# Side-chain requirements for a minibinder against HepT

A protein surface that mixes nonpolar side chains with charged and hydrogen-bonding groups poses a chemical problem: a binder must cover the former without leaving the latter stripped of water and unpaired. The site examined here presented such a mixture, mostly on helices of the tRNA nuclease HepT from Aphanizomenon flos-aquae. The binder was an 85-residue miniprotein.

Target sequence: MTNIEPVIIETRLELIGRYLDHLKKFENISLDDYLSSFEQQLITERLLQLITQAAIDINDHILSKLKSGKSYTNFEAFIELGKYQILTPELAKQIAPSSGLRNRLVHEYDDIDPNQVFMAISFALQQYPLYVRQINSYLITLEEEND

Starting binder sequence: SNELLDEVRKELVEAALKAFKSGDEKASQAGQQQVMFLYISGMLTKEDKAILKEAYKDPEIRARLKKFIKEKGDDPDYDLNFDNE

Predicted starting complex, target first:
């Protein structure tokens, strides 16, 4: 049986929610204003990095308990949650490229184009609330199963 | 694996192309957002970009996507051309 610890997942979902709340303040910024503000660029880059990392950590925790001994890339972990129907397969596929974005934010920070980061804001605000809801739904099924 | 990543990437690009050809405004917007997310994630290949640029030549597709991109405060010349990449 699984040894999934809901508290570990719940804590990271709360962080994602907080980061999304902050990111939403940039929802309607124009590209011109964004490109003229290094501060806004740094804030949004960091928020996107933190959101994607928290999701990767959730995926890793869940899979480490469901498939002990198997290693997944960050991309594969999203897809595997879709196969378990913890995420819908469609959302899993749509959001899995987050692994590539996170890698760029962490490892290619000197080369990342702020035009590209600007594009990611609306995608994250649209898709990550769905991720949060689906992971929460999974946690509820685990609690009901244990009851 | 690279094979799984390639399979998912191709599926997402095909879904976006289908959405663009459907003429549905919301589907086209979602498809374009997905394409841009693939682009910024470093996943789009040169072949994908060429296929997408060919679809963007369709006047109805292009007009619909330009309107959406401008409404988001973004630059359609950058987005629909992948910064000449």
């Amino acid at each position: 049986m699984t040894n999934i610890e809901p508290v570990i997942i719940e804590t990271r979902l709360e962080l994602i929610g907080r980061y999304l709340d902050h990111l939403k303040k940039f929802e309607n910024i124009s590209l011109d204003d964004y490109l003229s503000s290094f501060e806004q660029q740094l804030i949004t880059e960091r928020l996107l990095q933190l959101i994607t990392q928290a999701a990767i950590d959730i995926n890793d925790h869940i899979l480490s308990k469901l498939k002990s001994g198997k290693s997944y890339t960050n991309f594969e972990a999203f897809i595997e949650l879709g196969k378990y129907q913890i995420l819908t397969p469609e959302l899993a596929k749509q959001i899995a490229p987050s692994s590539g974005l996170r890698n760029r934010l962490v490892h290619e920070y000197d080369d990342i184009d702020p035009n590209q980061v600007f594009m990611a804001i609306s995608f994250a605000l649209q898709q990550y609330p769905l991720y949060v809801r689906q992971i929460n739904s999974y946690l509820i099924t685990l609690e009901e199963e244990n009851d | 694996s690279n094979e799984l990543l390639d399979e998912v990437r191709k599926e997402l690009v095909e879904a976006a192309l289908k959405a663009f050809k459907s003429g549905d405004e919301k589907a086209s917007q979602a498809g374009q957002q997905q394409v841009m997310f693939l682009y910024i994630s470093g996943m789009l290949t040169k072949e994908d970009k060429a296929i997408l640029k060919e679809a963007y030549k369709d006047p109805e597709i292009r007009a619909r996507l330009k309107k959406f991109i401008k409404e988001k405060g973004d630059d359609p010349d950058y987005d629909l051309n992948f910064d000449n990449e």

All structures and binding outcomes described here came from computation, and none was measured. In the starting complex, binder helix 1 lay against target Phe75, Glu76 and Lys93. Helix 2 covered the surface around target Pro97, Leu101 and Phe123, while the binder's C-terminal region met target Asp113, Phe118 and Met119. Each round made one or more replacements in the current lead, the best design up to that point, and they were carried forward only if predicted binding improved.

## The loop beside target Leu31

Round 1 introduced p.Gly73Asn + p.Asp74Ala. Binder Gly73 had shared a main-chain hydrogen bond with target Leu31, and Asp74 had rested on target Phe118. The pair was expected to weaken binding. Asn73 instead touched target Ser30, and Ala74 target Met119. Glycine permits unusual backbone angles, so its loss may have reshaped the loop, although the two replacements were not separated.

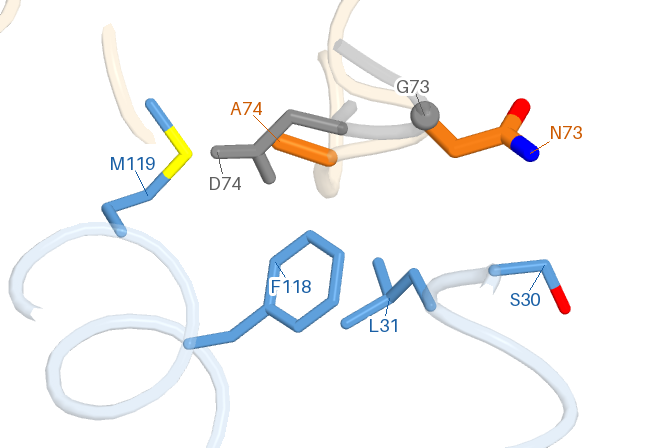
The site of p.Gly73Asn + p.Asp74Ala, with old side chains in gray, new ones in orange, and target Ser30, Leu31, Phe118 and Met119 in blue. Here and below, any dashes link polar atoms that lie close in one sampled model; a bond that most other predictions lack is treated as absent in the text.

## Helices 1 and 2 across the surface around target Pro97

Round 2 combined p.Gln34Arg + p.Ile40Glu. Binder Gln34 had hydrogen-bonded to the backbone of target Gln94 and touched Phe123, while binder Ile40 had contacted target Gln116 and Ala120, its backbone bonding to Arg104. With both in place, predicted binding was far weaker than for the current lead. No reliable binding geometry emerged, but burying new charges was a plausible cost.

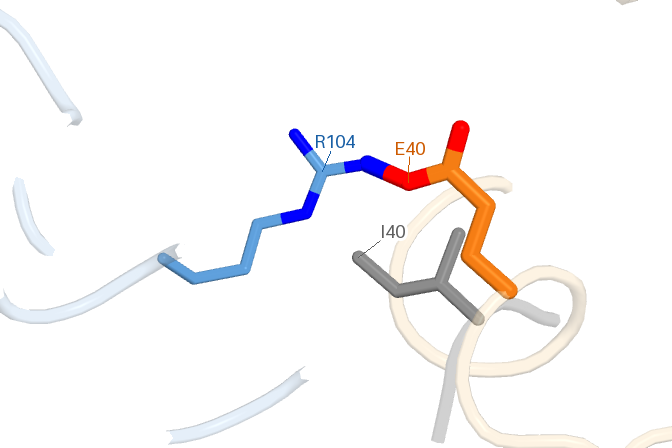
p.Ile40Glu and target Arg104, with the old binder superposed on the new pose.

Round 3 tested p.Ser41Ala alone. Binder Ser41 had lain against target Pro97 and Gly100, hydrogen-bonding to the proline's backbone. With alanine in place, predicted binding fell. Ala41 kept both packing partners, so loss of the hydroxyl and its bond was the likely cause.

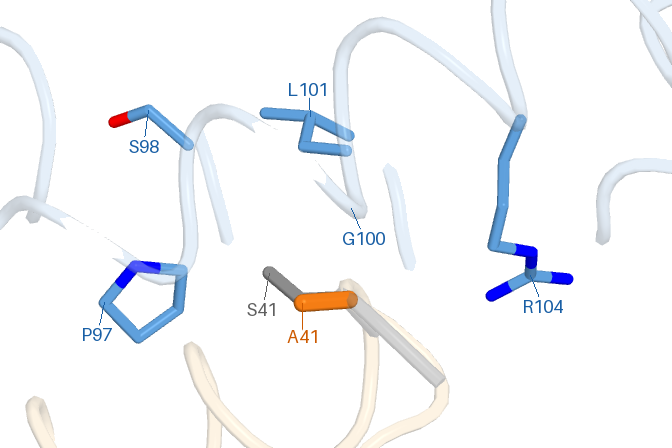
p.Ser41Ala among target Pro97, Ser98, Gly100, Leu101 and Arg104.

In round 4, p.Leu5Trp + p.Phe37Glu + p.Ser41Met altered the same serine along with binder Leu5, which had touched target Phe75, and binder Phe37, which had sat among target Pro97, Ser98, Leu101 and Phe123. Versus the current lead, the variant was predicted to bind far worse. Its placement was uncertain. A carboxylate in largely nonpolar surroundings could have been responsible, as could added bulk at either other position.

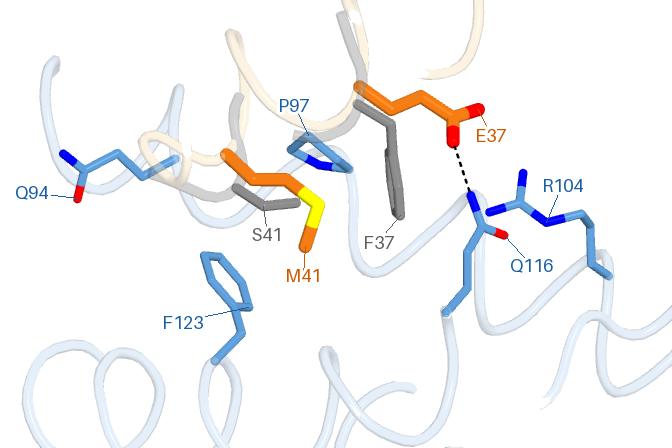
p.Phe37Glu + p.Ser41Met with target Gln94, Pro97, Arg104, Gln116 and Phe123, the old binder overlaid on the new pose.

Round 5 applied p.Glu11Gln + p.Ile40His, changing the binder glutamate that formed a salt bridge with target Lys93 and the isoleucine facing target Ala120. Once the binder acquired both, the computed complex was far less stable. No dependable contacts could be assigned. Neutral glutamine cannot form the salt bridge, and a rigid imidazole may have fitted position 40 poorly.

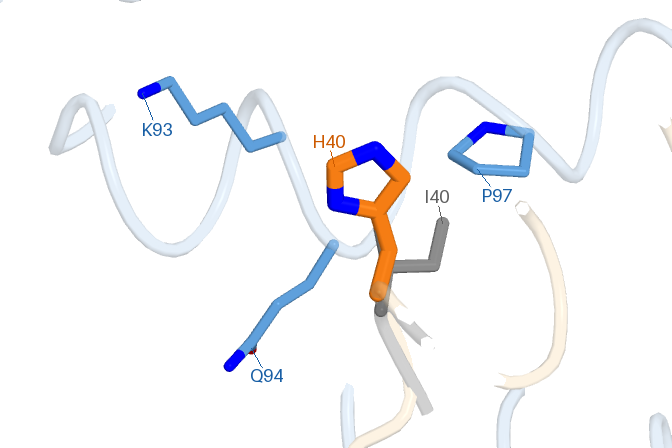
p.Ile40His with target Lys93, Gln94 and Pro97, the old binder laid over the new pose.

Round 6 made p.Gln33His, where the binder's glutamine had hydrogen-bonded to target Ser122. Assessed against HepT, the variant was predicted to bind far less strongly than the current lead. His33 bonded to target Ser122, Gln126 and the backbone of Phe123, so its own contacts did not explain the result. Binder Leu12, however, lost its packing against target Lys93 and Gln94, suggesting that accommodating the ring disturbed helix 1.

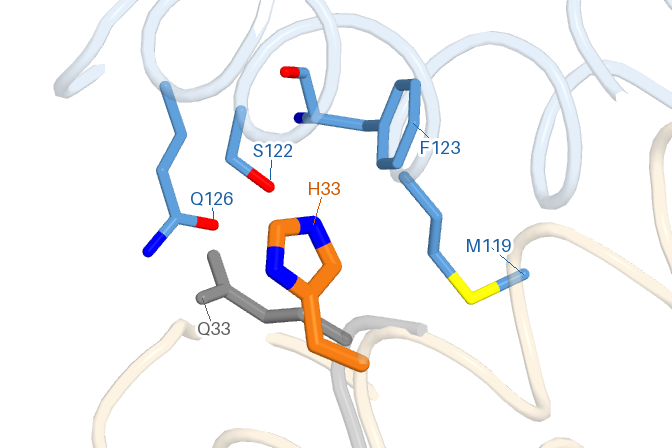
p.Gln33His beside target Met119, Ser122, Phe123 and Gln126.

Round 7, p.Glu11Tyr + p.Ile40Phe, placed aromatic rings at the binder positions that had faced target Lys93 and Ala120, respectively. The pair was expected to weaken binding greatly. The model gave no trustworthy arrangement of the complex. As in round 5, removal of the salt bridge and crowding at position 40 were both possible reasons.

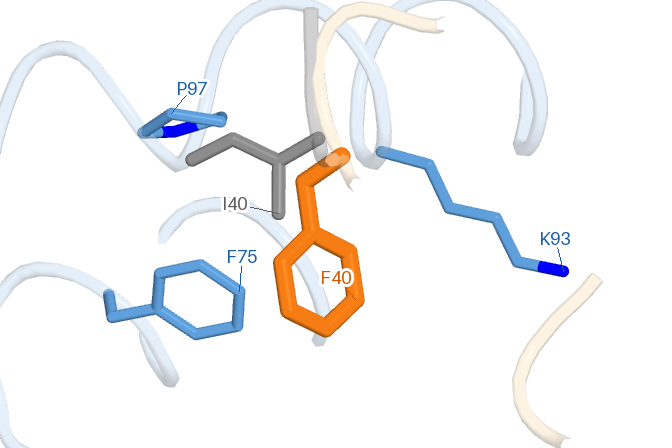
p.Ile40Phe with target Phe75, Lys93 and Pro97, the old binder superposed on the new pose.

Round 8 introduced p.Ser1Asn + p.Leu12Glu. The backbone of binder Ser1 had bonded to target Glu76, and Leu12 had leaned on target Lys93 and Gln94. With these in place, modelled binding was far weaker than for the current lead. Both new residues only grazed those partners, and Glu12 formed no salt bridge with the lysine. This suggested that leucine's nonpolar packing mattered more than an opposite charge, though position 1 may have contributed.

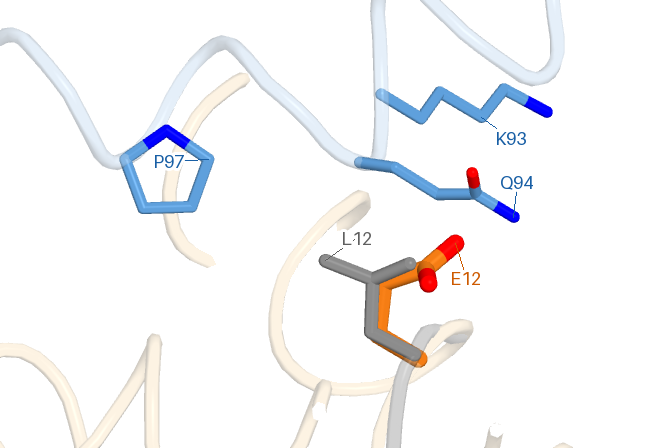
p.Leu12Glu with target Lys93, Gln94 and Pro97.

In round 9, p.Gln33Leu + p.Ser41Ala replaced the binder side chains that had hydrogen-bonded to target Ser122 and the backbone of Pro97. With the pair in place, predicted binding rose, and the variant became the current lead. Leu33 packed against target Ser122, while Ala41 stayed on target Pro97 and Gly100. Because p.Ser41Ala alone had been unfavorable, the gain pointed to Leu33, at least in this pairing. Burying a nonpolar side chain was probably worth more than a hydrogen bond for which water could compete.

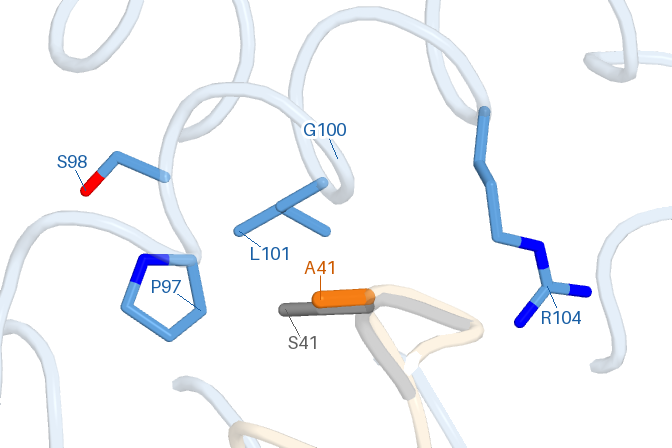
p.Ser41Ala with target Pro97, Ser98, Gly100, Leu101 and Arg104.

## Contacts around target Gln116 and Met119

Round 10 tested p.Met43Val + p.Asp79Leu. Binder Met43, in the loop after helix 2, had spanned target Phe75 and Pro97, and binder Asp79 in helix 5 had touched target Met119. Versus the current lead, the variant bound far worse in the prediction. It could not be positioned with confidence, leaving valine's shorter reach as only one possible explanation.

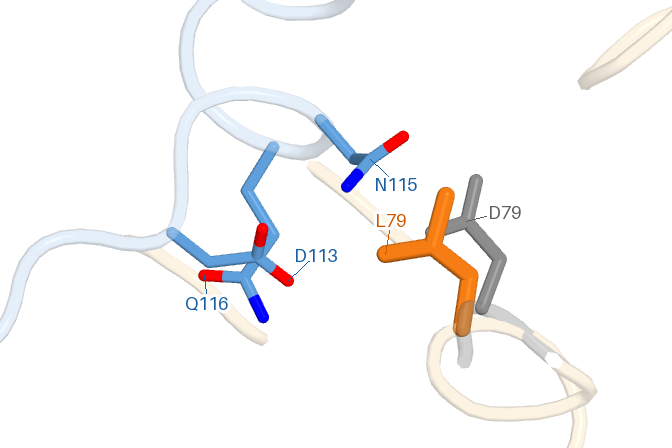
p.Asp79Leu with target Asp113, Asn115 and Gln116, the old binder overlaid on the new pose.

Round 11 put p.Met36Pro into helix 2, where the binder's methionine had lain against target Met119. With proline acquired, the complex was predicted to be far less stable. Pro36 still touched that residue, but binder Gln34 lost target Phe123 and binder Ile40 lost target Ala120. Proline lacks the amide hydrogen needed for helical bonding and probably distorted the helix.

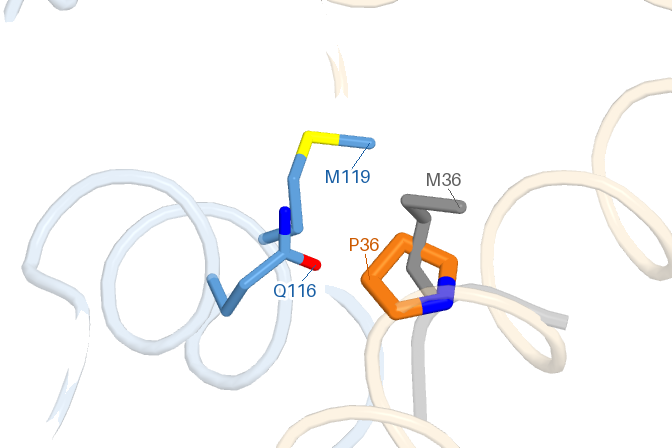
p.Met36Pro beside target Gln116 and Met119.

Round 12 examined p.Ile40Ala. In the current lead, binder Ile40 had contacted target Leu101, Gln116, Val117 and Ala120, with a backbone bond to Arg104. When binding was computed, the variant bound more strongly than the current lead and succeeded it. Ala40 retained the backbone bond and the contact with target Gln116, while binder Phe37 gained target Ala120 and binder Ala41 gained target Leu101. The smaller residue apparently let its neighbors settle closer, consistent with the poor predictions for variants carrying glutamate, histidine or phenylalanine here.

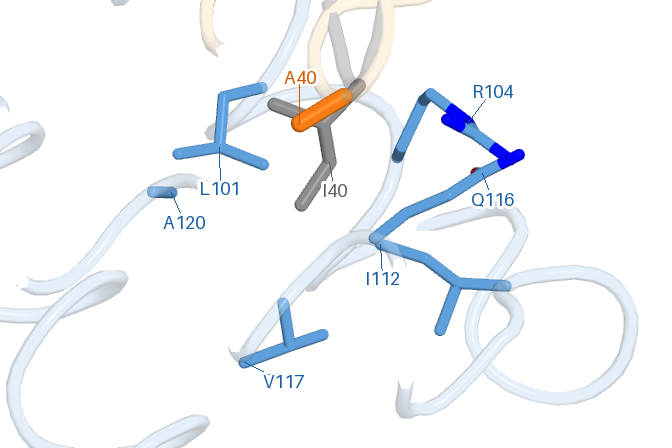
p.Ile40Ala among target Leu101, Arg104, Ile112, Gln116, Val117 and Ala120.

Round 13 combined p.Ser1Tyr + p.Phe37Met + p.Tyr78Glu. Binder Ser1 had bonded to target Glu76, and Phe37 had covered the patch around target Leu101. Binder Tyr78 had bonded to target Asp113 and touched Asn115 and Met119. The combination was expected to weaken binding. Tyr1 made no lasting contact, Met37 kept target Pro97, Leu101 and Phe123 but missed Ser98 and Ala120, and binder Glu78 merely brushed the target. Losing either aromatic ring could have loosened the packing, but no replacement was isolated.

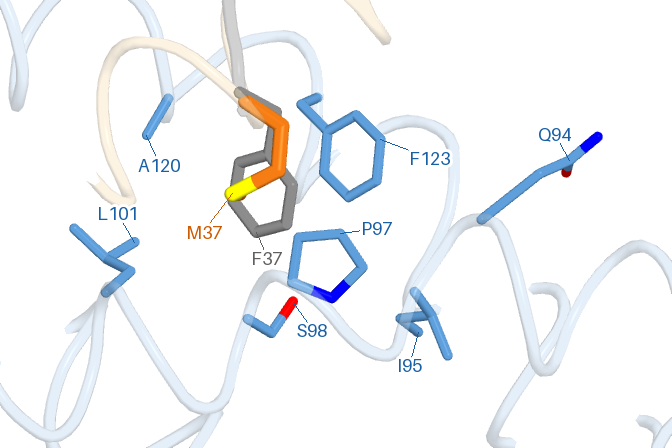
p.Phe37Met among target Gln94, Ile95, Pro97, Ser98, Leu101, Ala120 and Phe123.

Round 14 introduced p.Tyr39Arg + p.Asp74Gly + p.Asp79Gln. Binder Tyr39 had rested on target Gln116 and Met119, Asp74 had touched target Phe118, and Asp79 had by now only skimmed target Met119. With all three in place, predicted binding was slightly stronger than for the current lead, and they were carried forward. Arg39 kept target Gln116 and bonded through its backbone to target Arg104, while Gly74 made only marginal contact. Gln79 packed against target Met119 and bonded to the backbone of Asn115. The new bonds may have helped, as may the separation of binder Asp83 from the like-charged target Asp113.

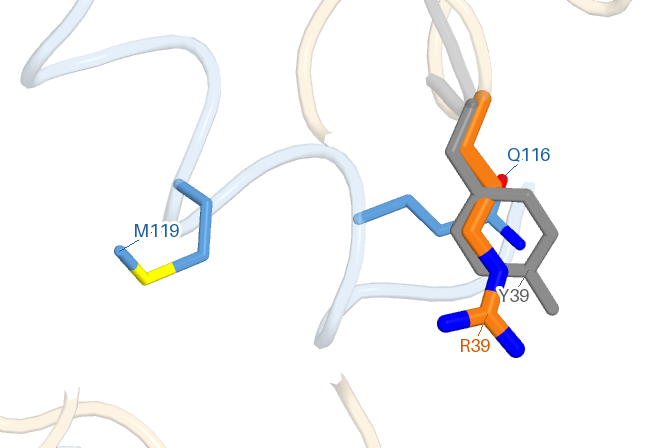
p.Tyr39Arg beside target Gln116 and Met119.

Round 15 made p.Lys72Ile in helix 4, where the binder's lysine had touched target Met119. With isoleucine in place, predicted binding stayed level, so the current lead was retained. Ile72 made the same contact, suggesting that the hydrocarbon portion of either residue sufficed.

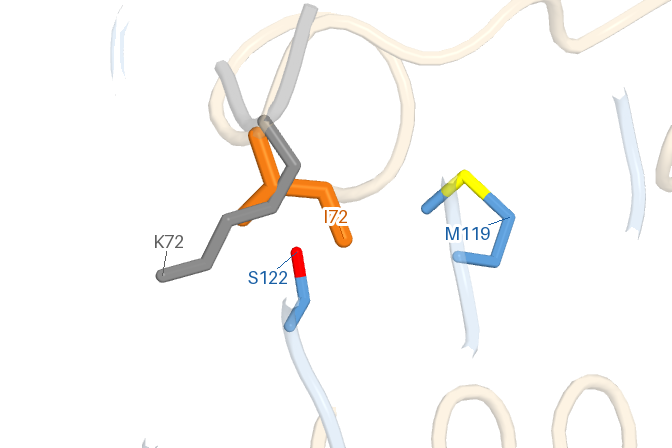
p.Lys72Ile with target Met119 and Ser122.

## Helix 1 beside target Glu76

Round 16 tested p.Leu4Glu, where binder Leu4 had packed against target Glu76 and Ile79. Versus the current lead, the variant was predicted to bind about equally well and was not kept. Glu4 still touched target Ile79 and formed a salt bridge with target Lys83, but also lay near the negative charge of Glu76. Attraction and repulsion may have roughly cancelled.

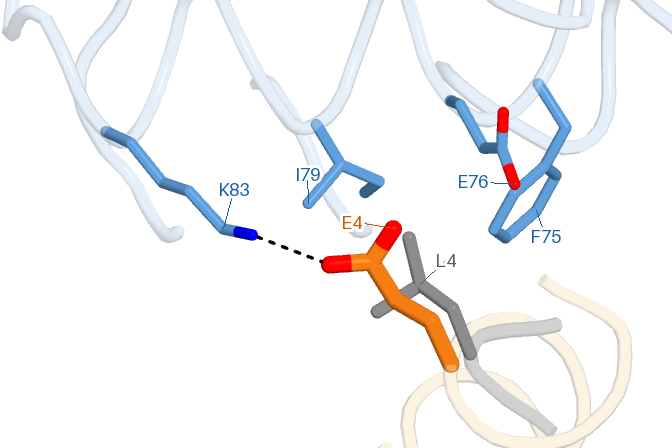
p.Leu4Glu among target Phe75, Glu76, Ile79 and Lys83.

## Helix 2, its adjoining loop and the C-terminal helices

Round 17 applied p.Gln34Leu + p.Met36Ala + p.Gln79Leu. The binder's glutamines had bonded to the target backbone at Gln94 and Asn115, respectively, and Met36 had touched target Met119. Once the binder acquired these replacements, the modelled complex was less stable. Leu34 packed against target Gln94 and Phe123, and Ala36 and Leu79 against target Met119, but both hydrogen bonds were gone. Their loss was a likely cost, although the shortening at position 36 could also have mattered.

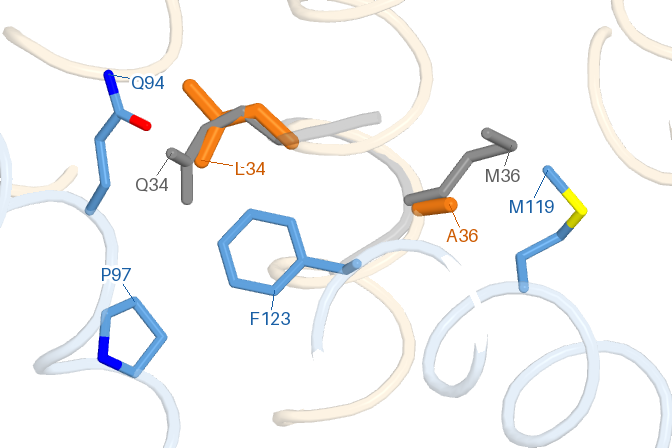
p.Gln34Leu + p.Met36Ala with target Gln94, Pro97, Met119 and Phe123.

Round 18 paired p.Glu7Lys + p.Lys72Gln. Binder Glu7 had no persistent partner, whereas Lys72 had touched target Met119. Evaluated against HepT, the variant was predicted to bind about as strongly as the current lead, which was retained. Lys7 likewise found no steady partner, and Gln72 kept the packing while adding a hydrogen bond to target Ser122. That bond may simply have replaced one to water.

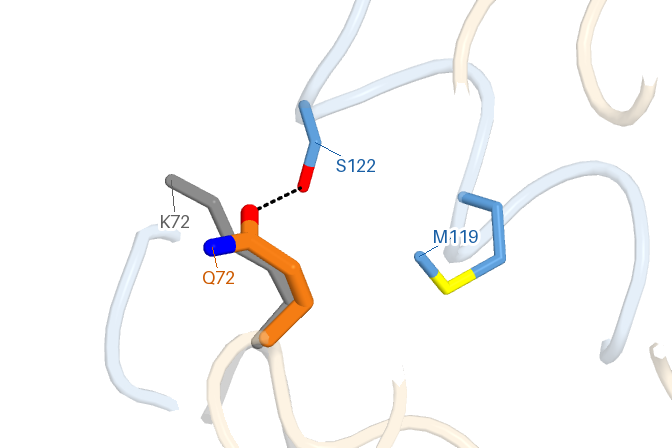
p.Lys72Gln beside target Met119 and Ser122.

Round 19 introduced p.Met43Val + p.Gln79Asn. Binder Met43 had reached target Phe75 and Pro97, and Gln79 had engaged target Met119 and the backbone of Asn115. The pair was expected to weaken binding. Val43 had no sustained contact, and Asn79 kept target Met119 but lost the hydrogen bond. Both side chains appeared too short for the earlier interactions, a reading that for valine also fitted round 10.

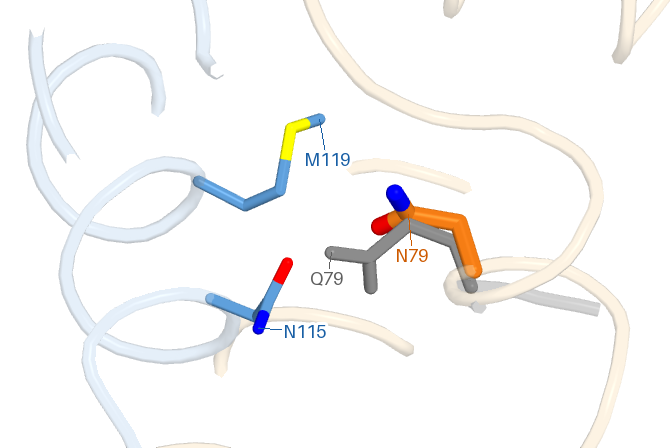
p.Gln79Asn with target Asn115 and Met119.

## The interface as a whole

The best design overall came from round 14 and was predicted to bind far better than the starting binder. It carried p.Gln33Leu + p.Tyr39Arg + p.Ile40Ala + p.Ser41Ala + p.Asp74Gly + p.Asp79Gln.

Final binder sequence: SNELLDEVRKELVEAALKAFKSGDEKASQAGQLQVMFLRAAGMLTKEDKAILKEAYKDPEIRARLKKFIKEKGGDPDYQLNFDNE

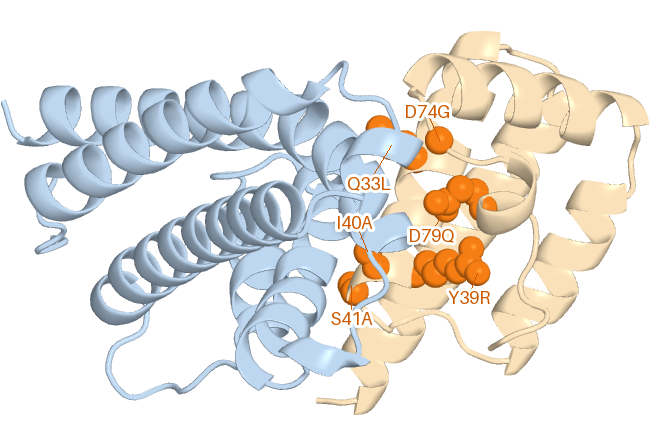
The whole final complex, with the target in pale blue, the binder in pale orange, and side chains that differ from the start as orange spheres.

The predictions favored an intact helix 2 seated closely on target Pro97, Leu101 and Phe123. The clearest preferences in the binder were for nonpolar leucine at position 33 and small alanine at 40. Position 41 accommodated small residues, with serine preferred to alanine in the only direct comparison. Evidence from combined replacements was less certain, but supported an aromatic ring at binder position 37, leucine at 12, a long nonpolar side chain at 43, glycine at 73 and tyrosine at 78. It also supported glutamines at 34 and 79, which could reach the target backbone. Binder positions 4, 7 and 72 tolerated the replacements tried.

The predictions disfavored proline at binder position 36 and histidine at 33, along with variants that placed glutamate at 12, 37 or 40, or a ring at 40. Additional hydrogen bonds or salt bridges did not by themselves ensure better predicted binding. In these models, HepT favored nonpolar side chains sized to the available space, flanked by polar groups long enough to meet their partners.